Fitting a two-helix minibinder to a 14-3-3 protein

The site on this eukaryotic 14-3-3 domain-containing protein poses a mixed chemical problem. Its helices present arginines and lysines among aromatic and aliphatic side chains, so a binder must accommodate positive charge and cover nonpolar surface within the same small area.

Target sequence: MGEREDLVYQAKLAEQAERYDEMVVSMKNVAGMNVELTVEERNLLSVAYKNVIGARRASWRIISSIEQREENKAGEEKLKMIREYRQTVKHSVKKWKV

Starting binder, 86 residues: SNEDAKELLSIYNSVLDEIEEEINSGPSSSEIKALLEDAEDLYDDFDDFVEELKEVLPYDPDAVKEAKEKIKRRMRELIEKLKKKL

Predicted starting complex, target first:
Amino acid sequence: MGEREDLVYQAKLAEQAERYDEMVVSMKNVAGMNVELTVEERNLLSVAYKNVIGARRASWRIISSIEQREENKAGEEKLKMIREYRQTVKHSVKKWKV
Amino acid sequence: SNEDAKELLSIYNSVLDEIEEEINSGPSSSEIKALLEDAEDLYDDFDDFVEELKEVLPYDPDAVKEAKEKIKRRMRELIEKLKKKL
Repeated sequence: MGEREDLVYQAKLAEQAERYDEMVVSMKNVAGMNVELTVEERNLLSVAYKNVIGARRASWRIISSIEQREENKAGEEKLKMIREYRQTVKHSVKKWKV
Repeated sequence: SNEDAKELLSIYNSVLDEIEEEINSGPSSSEIKALLEDAEDLYDDFDDFVEELKEVLPYDPDAVKEAKEKIKRRMRELIEKLKKKL
């Protein structure tokens, strides 16, 4: 089994395990081999990035939900911490390499 | 390839389709606020995603410029639509 086939298999395992950051790494390595992507490889690369984007959106929605809840009952100190943490999460999302 | 880069850019269209379906489902006021924040975050992050694609595979930025600008325009229109519903 060739190195390229191993990387594709690793991406499929990462998908099943819902480890989409690892799925991205495997398919980026395939894309870097200076050979055109097959349809399957392109689809796997696309699926990997779509799920990474989805996970980032889910994290941000959780923080936004916490912020709304704390606005209804907590003072400004907790709101400031939540807003600062939200910026930290947003900056982390902007770094695509993990 | 330019076509691979366009396919990856089209992920954003798929995500925006999901947001539009949520808008059309009759969301509450708090759900509209969450969708607006989601769309604004996607808009702010889009240029960083385009920079990531440059590290993933070779393509000509000029060849995908129209696809990129269409996605940015769609996001701006969606943000404006959500703001009107508040």

All structures and binding effects here come from computation rather than measurement. Each candidate makes substitutions in the baseline, the best binder so far.

1. Tyrosine in place of Glu22 and isoleucine in place of Val56, compared with the baseline, are predicted to reduce affinity sharply. Tyr22 rests against the target's Arg61 but cannot keep glutamate's salt bridge. Ile56 only grazes the target, where valine packed against its Lys28 and Leu45. Either loss could matter.

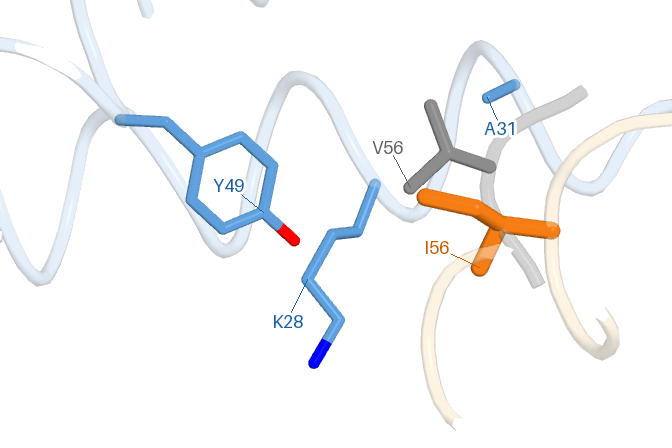
Isoleucine in place of Val56 near target Lys28, Ala31 and Tyr49, with the old binder laid onto the new pose (old side chain gray, new orange, target blue). Only one of the repeated predictions is pictured each time, with dashes for its possible hydrogen bonds; the text counts only contacts that most of the models share.

2. The variant with aspartate in place of Glu18, asparagine in place of both Ser30 and Asp38, and lysine in place of Asp45 is computed to bind much worse. Positions 18 and 38 give up salt bridges to the target's Arg57, and 38 also to its Arg61. Lys45 finds a backbone hydrogen bond at target Val93, but adding positive charge beside a basic surface is plausibly costly.

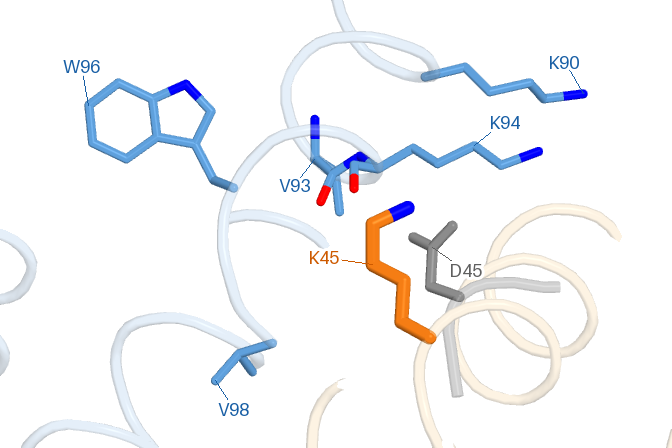
Lysine in place of Asp45, near target Lys90, Val93 and Lys94.

3. Versus the baseline, asparagine in place of Asp41 with leucine in place of Phe49 is expected to bind worse. The salt bridge to target Lys90 becomes a hydrogen bond, and the smaller leucine keeps the target's Tyr49 but loses its Trp96.

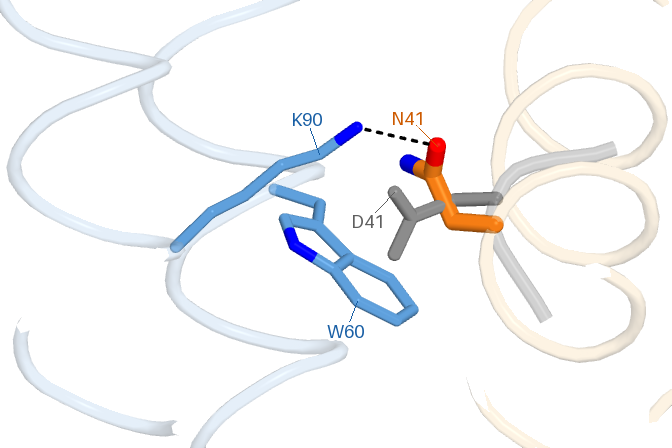
Asparagine in place of Asp41, with target Trp60 and Lys90.

4. Aspartate in place of Asn13 is predicted to enhance affinity, and it enters the baseline. Neither residue makes a steady contact, so the interface offers no explanation. Longer-range attraction to the basic site is one possibility.

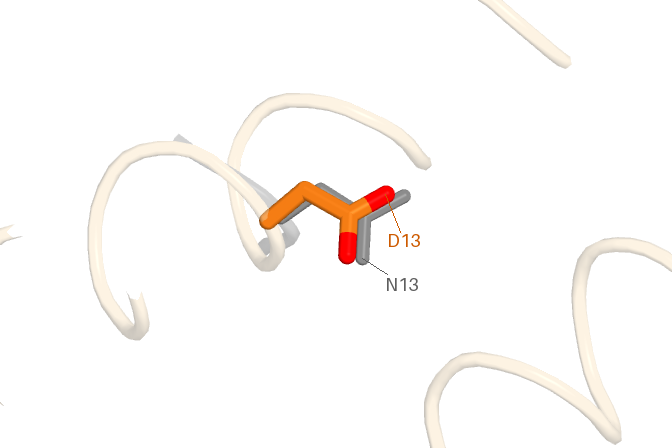
Aspartate in place of Asn13, with no target residue close enough to draw.

5. The variant with aspartate in place of Glu37 is modelled to bind about equally, and the baseline stands. The shorter acid still hydrogen-bonds to the target's Ser64 and pairs with its Arg86, suggesting some latitude in length here.

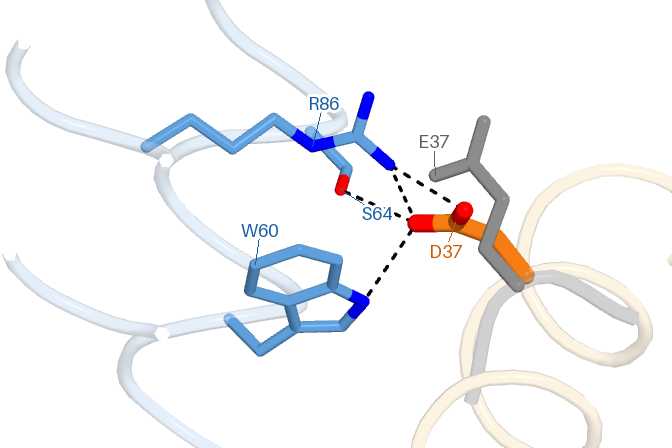
Aspartate in place of Glu37, with target Trp60, Ser64 and Arg86.

6. Versus the baseline, glycine in place of both Ser1 and Asp38, phenylalanine in place of Tyr12 and tryptophan in place of Glu18 are modelled to bind far worse. No reliable pose emerges, so the new contacts are unknown. Two acids that paired with target Arg57 are gone, and glycine may also loosen the binder's second helix.

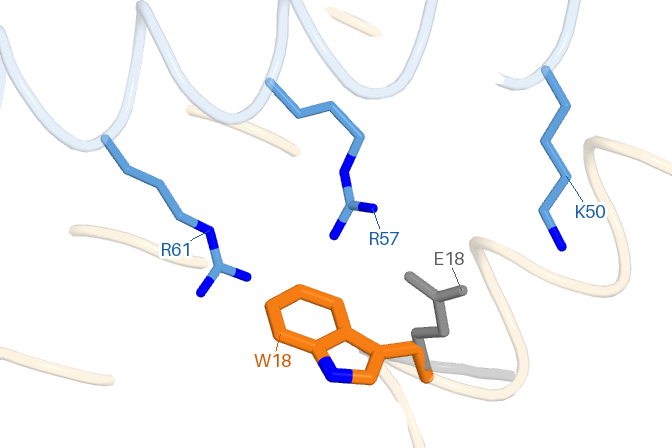
Tryptophan in place of Glu18, laid onto the earlier pose near target Lys50, Arg57 and Arg61.

7. Phenylalanine in place of Tyr12, methionine in place of Glu37, alanine in place of Asp41 and lysine in place of Glu52 are predicted to reduce affinity greatly. Again the binder cannot be placed with confidence. Three acids disappear, including the partners of target Arg86 and Lys28, and Lys52 would presumably repel the latter.

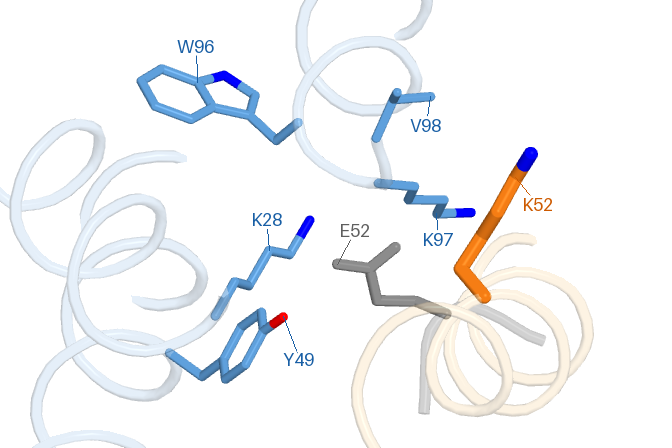
Lysine in place of Glu52, near target Lys28, Tyr49 and Trp96.

8. The variant with phenylalanine in place of Leu42 is computed to bind worse. The ring keeps leucine's contact with target Arg57 and reaches target Ile53, but the binder's Tyr12 loses Ile53 and its Ser14 loses a hydrogen bond to target Lys50. The added bulk seems to displace the first helix.

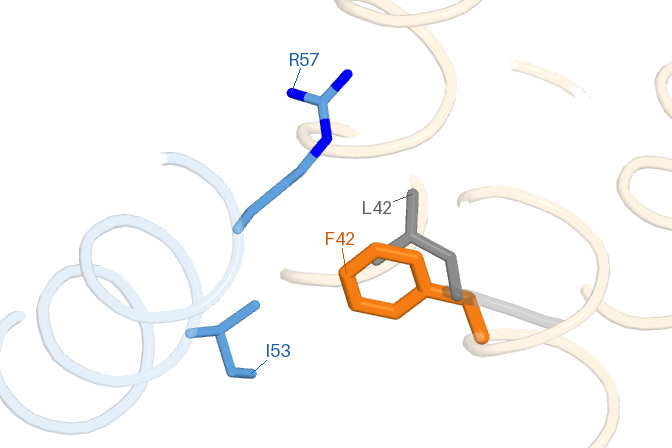
Phenylalanine in place of Leu42, with target Ile53 and Arg57.

9. Versus the baseline, methionine in place of Glu7 with glutamate in place of Val15 is expected to bind better, and both are carried forward. Met7 extends the packing from target Arg42 to Ser46. Valine merely lay against target Arg57, whereas Glu15 forms salt bridges with both Arg57 and Lys50 and packs against the target's Ile53. That chemistry is attractive, though neither substitution is tested alone.

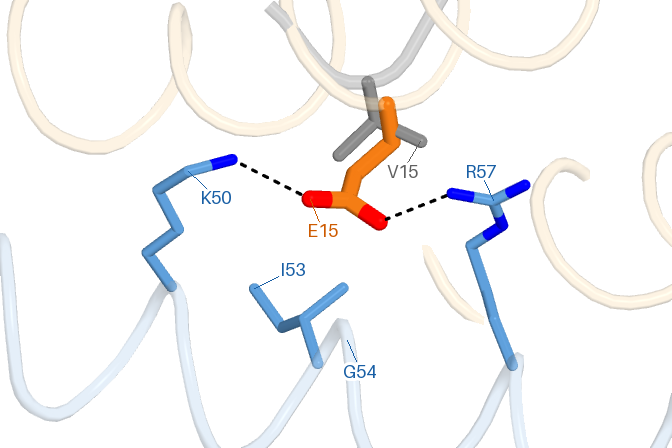
Glutamate in place of Val15, with target Lys50, Ile53 and Arg57.

10. Phenylalanine in place of Asp41 is predicted to preserve affinity, leaving the baseline unchanged. Aspartate lay against the target's Trp60, and the ring covers its Arg56 and Arg57 too. Losses elsewhere, including the hydrogen bond from binder Glu37 to target Ser64, may offset the gain.

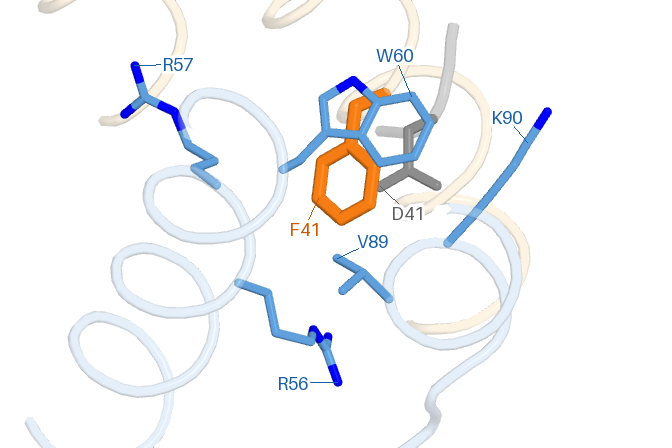
Phenylalanine in place of Asp41, with target Arg56, Arg57 and Trp60.

11. The variant with glutamine in place of Glu18, tyrosine in place of Leu35, glutamate in place of Asp38 and aspartate in place of Glu52 is expected to bind worse. Gln18 trades salt bridges with target Lys50 and Arg57 for a hydrogen bond to Arg57. Asp52 keeps its polar partners but no longer packs against target Lys28 and Tyr49. Contacts at 35 and 38 are unchanged, making the other two the likelier causes.

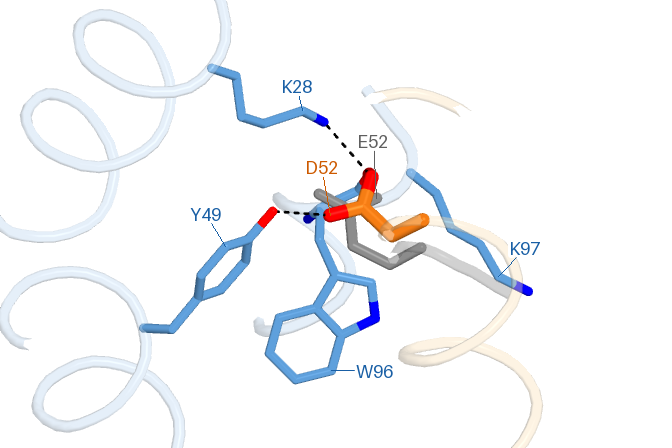
Aspartate in place of Glu52, with target Lys28, Tyr49 and Trp96.

12. Versus the baseline, leucine in place of Ala34 with isoleucine in place of Lys54 is modelled to bind equally well, and neither is adopted here. Leucine settles against target Ser64, Ser65 and Gln68, a patch alanine scarcely reached, while position 54 stays out of contact. The extra packing brings no evident net benefit.

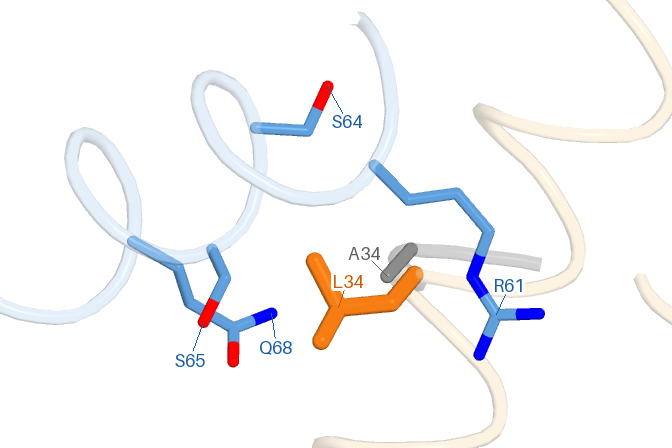
Leucine in place of Ala34, with target Ser64, Ser65 and Gln68.

13. Leucine in place of Ile11, glutamate in place of both Asp41 and Phe49, and asparagine in place of Leu57 are predicted to reduce affinity severely. The pose is too uncertain to read. One suspect is Glu49, which puts a charge where a ring lay against the target's Tyr49, Ile53 and Trp96.

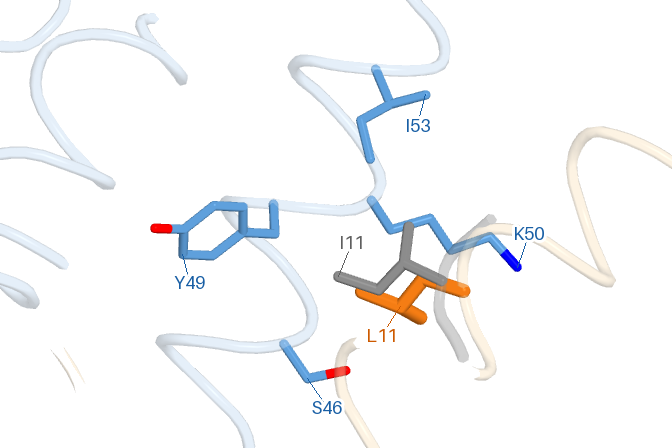
Leucine in place of Ile11, near target Tyr49, Lys50 and Ile53.

14. The variant with aspartate in place of Ser30 is computed to bind about equally and is not kept. The backbone hydrogen bond with target Gln68 survives, and this added acid finds no salt bridge.

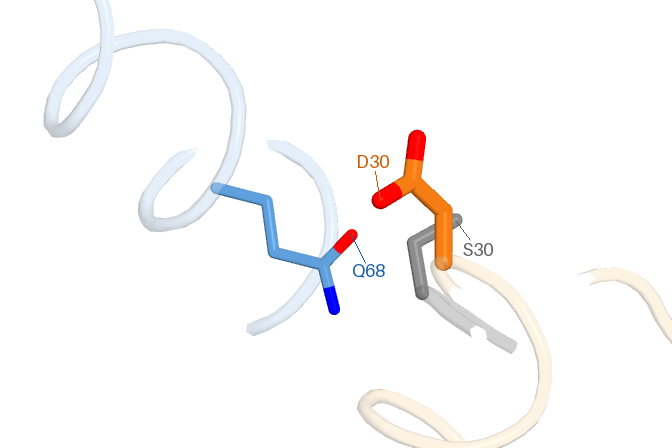
Aspartate in place of Ser30, with target Gln68.

15. Versus the baseline, aspartate in place of Glu15 with alanine in place of Glu52 is expected to bind far worse. Asp15 holds target Arg57 but seems too short for its Lys50 and Ile53. Ala52 abandons target Lys28, Tyr49 and Trp96 altogether, so both helices lose contacts.

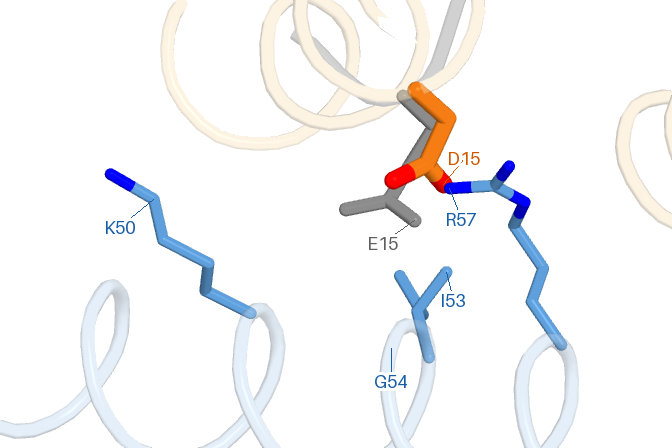
Aspartate in place of Glu15, near target Lys50, Ile53 and Arg57.

16. Leucine in place of Ala34, phenylalanine in place of Asp41, glutamine in place of Asp45 and histidine in place of Glu52 are predicted to enhance affinity, and all four join the baseline. Leu34 and Phe41 cover the patches seen earlier, with the ring now reaching target Val93. Gln45 exchanges a salt bridge to target Arg56 for packing against Val93 and Lys94. His52 loses the salt bridge to target Lys28 but keeps glutamate's packing and its hydrogen bond to target Tyr49. Since Leu34 and Phe41 made little difference before, the gain may come from the other two or from the combination.

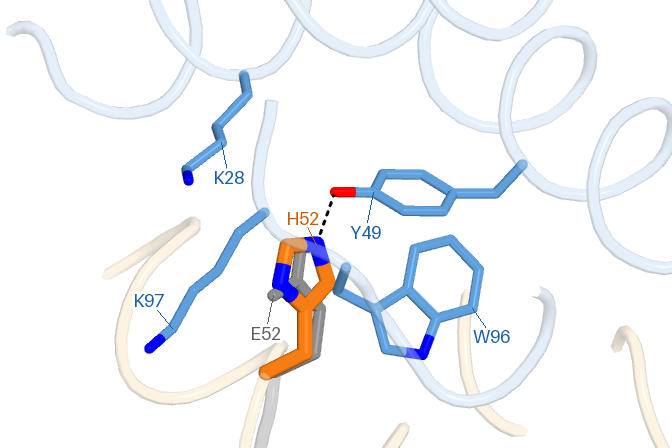
Histidine in place of Glu52, with target Lys28, Tyr49 and Trp96.

17. The variant with phenylalanine in place of Leu8, methionine in place of Ile11, glutamine in place of Glu22 and tryptophan in place of His52 is computed to bind much worse. Phe8 slips off the target's Tyr49, Met11 leaves its Ile53, and Gln22 loses the salt bridge to its Arg61. Trp52 still packs on the target's Tyr49, but without the hydrogen bond. The binder's Tyr12 and Phe49 also lose target Ile53, hinting that the larger residues disturb the fit.

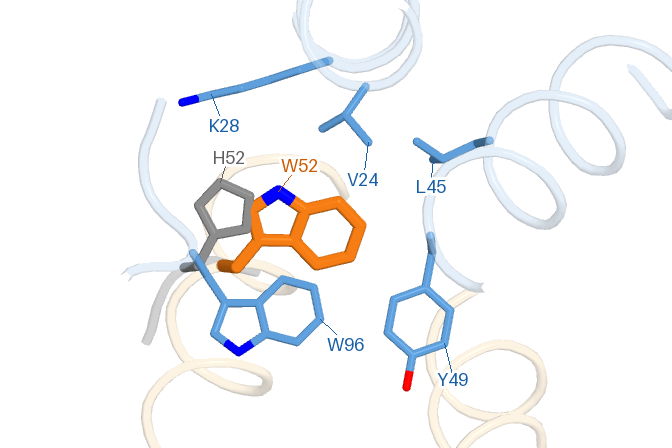
Tryptophan in place of His52, near target Leu45, Tyr49 and Trp96.

18. Versus the baseline, tyrosine in place of Glu22 with proline in place of Leu35 is modelled to bind worse. Neither new residue holds a steady contact, and the salt bridge to target Arg61 is lost. Proline may also distort the second helix.

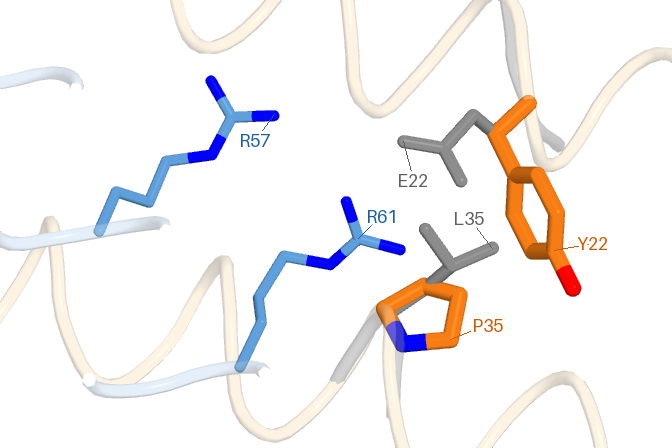
Tyrosine in place of Glu22 and proline in place of Leu35, with target Arg57 and Arg61.

The best design is candidate 16, which has a confidently modelled interface and is predicted to bind far better than the start. It carries Met7, Asp13, Glu15, Leu34, Phe41, Gln45 and His52.

Final sequence: SNEDAKMLLSIYDSELDEIEEEINSGPSSSEIKLLLEDAEFLYDQFDDFVEHLKEVLPYDPDAVKEAKEKIKRRMRELIEKLKKKL

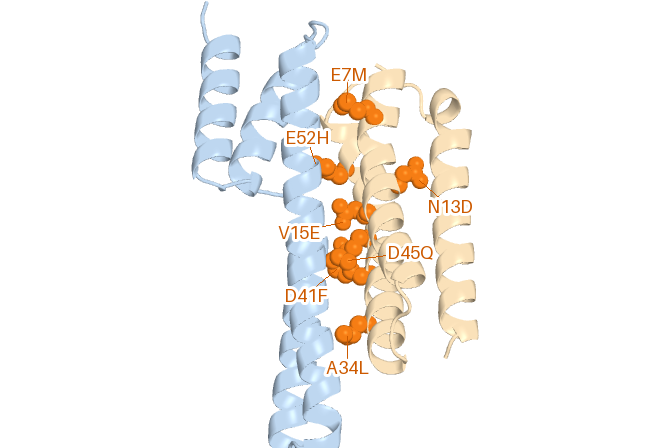
The final complex, with the target pale blue, the binder pale orange and side chains that differ from the start as orange spheres.

For this target, the predictions favor acids facing its Lys50, Arg57 and Arg61: glutamates at binder positions 15, 18 and 22, and aspartate at 38. Either acid serves at 37, opposite target Arg86, and Asp13 helps without direct contact. They also favor closely fitted nonpolar residues, with the binder's Leu8, Ile11, Tyr12 and Phe49 over the target's Leu45, Tyr49, Ile53 and Trp96. Phenylalanine at 41 and leucine at 34 are accommodated, while position 52 appears to suit a medium-sized side chain that both packs against and hydrogen-bonds to target Tyr49.

The predictions argue against neutralizing or shortening the acids around target Arg57 and Arg61, adding lysines at the interface, enlarging binder Leu42, replacing its Phe49, or putting glycine or proline within a helix. Apart from Leu42, those warnings rest on combined substitutions, so individual blame remains an inference.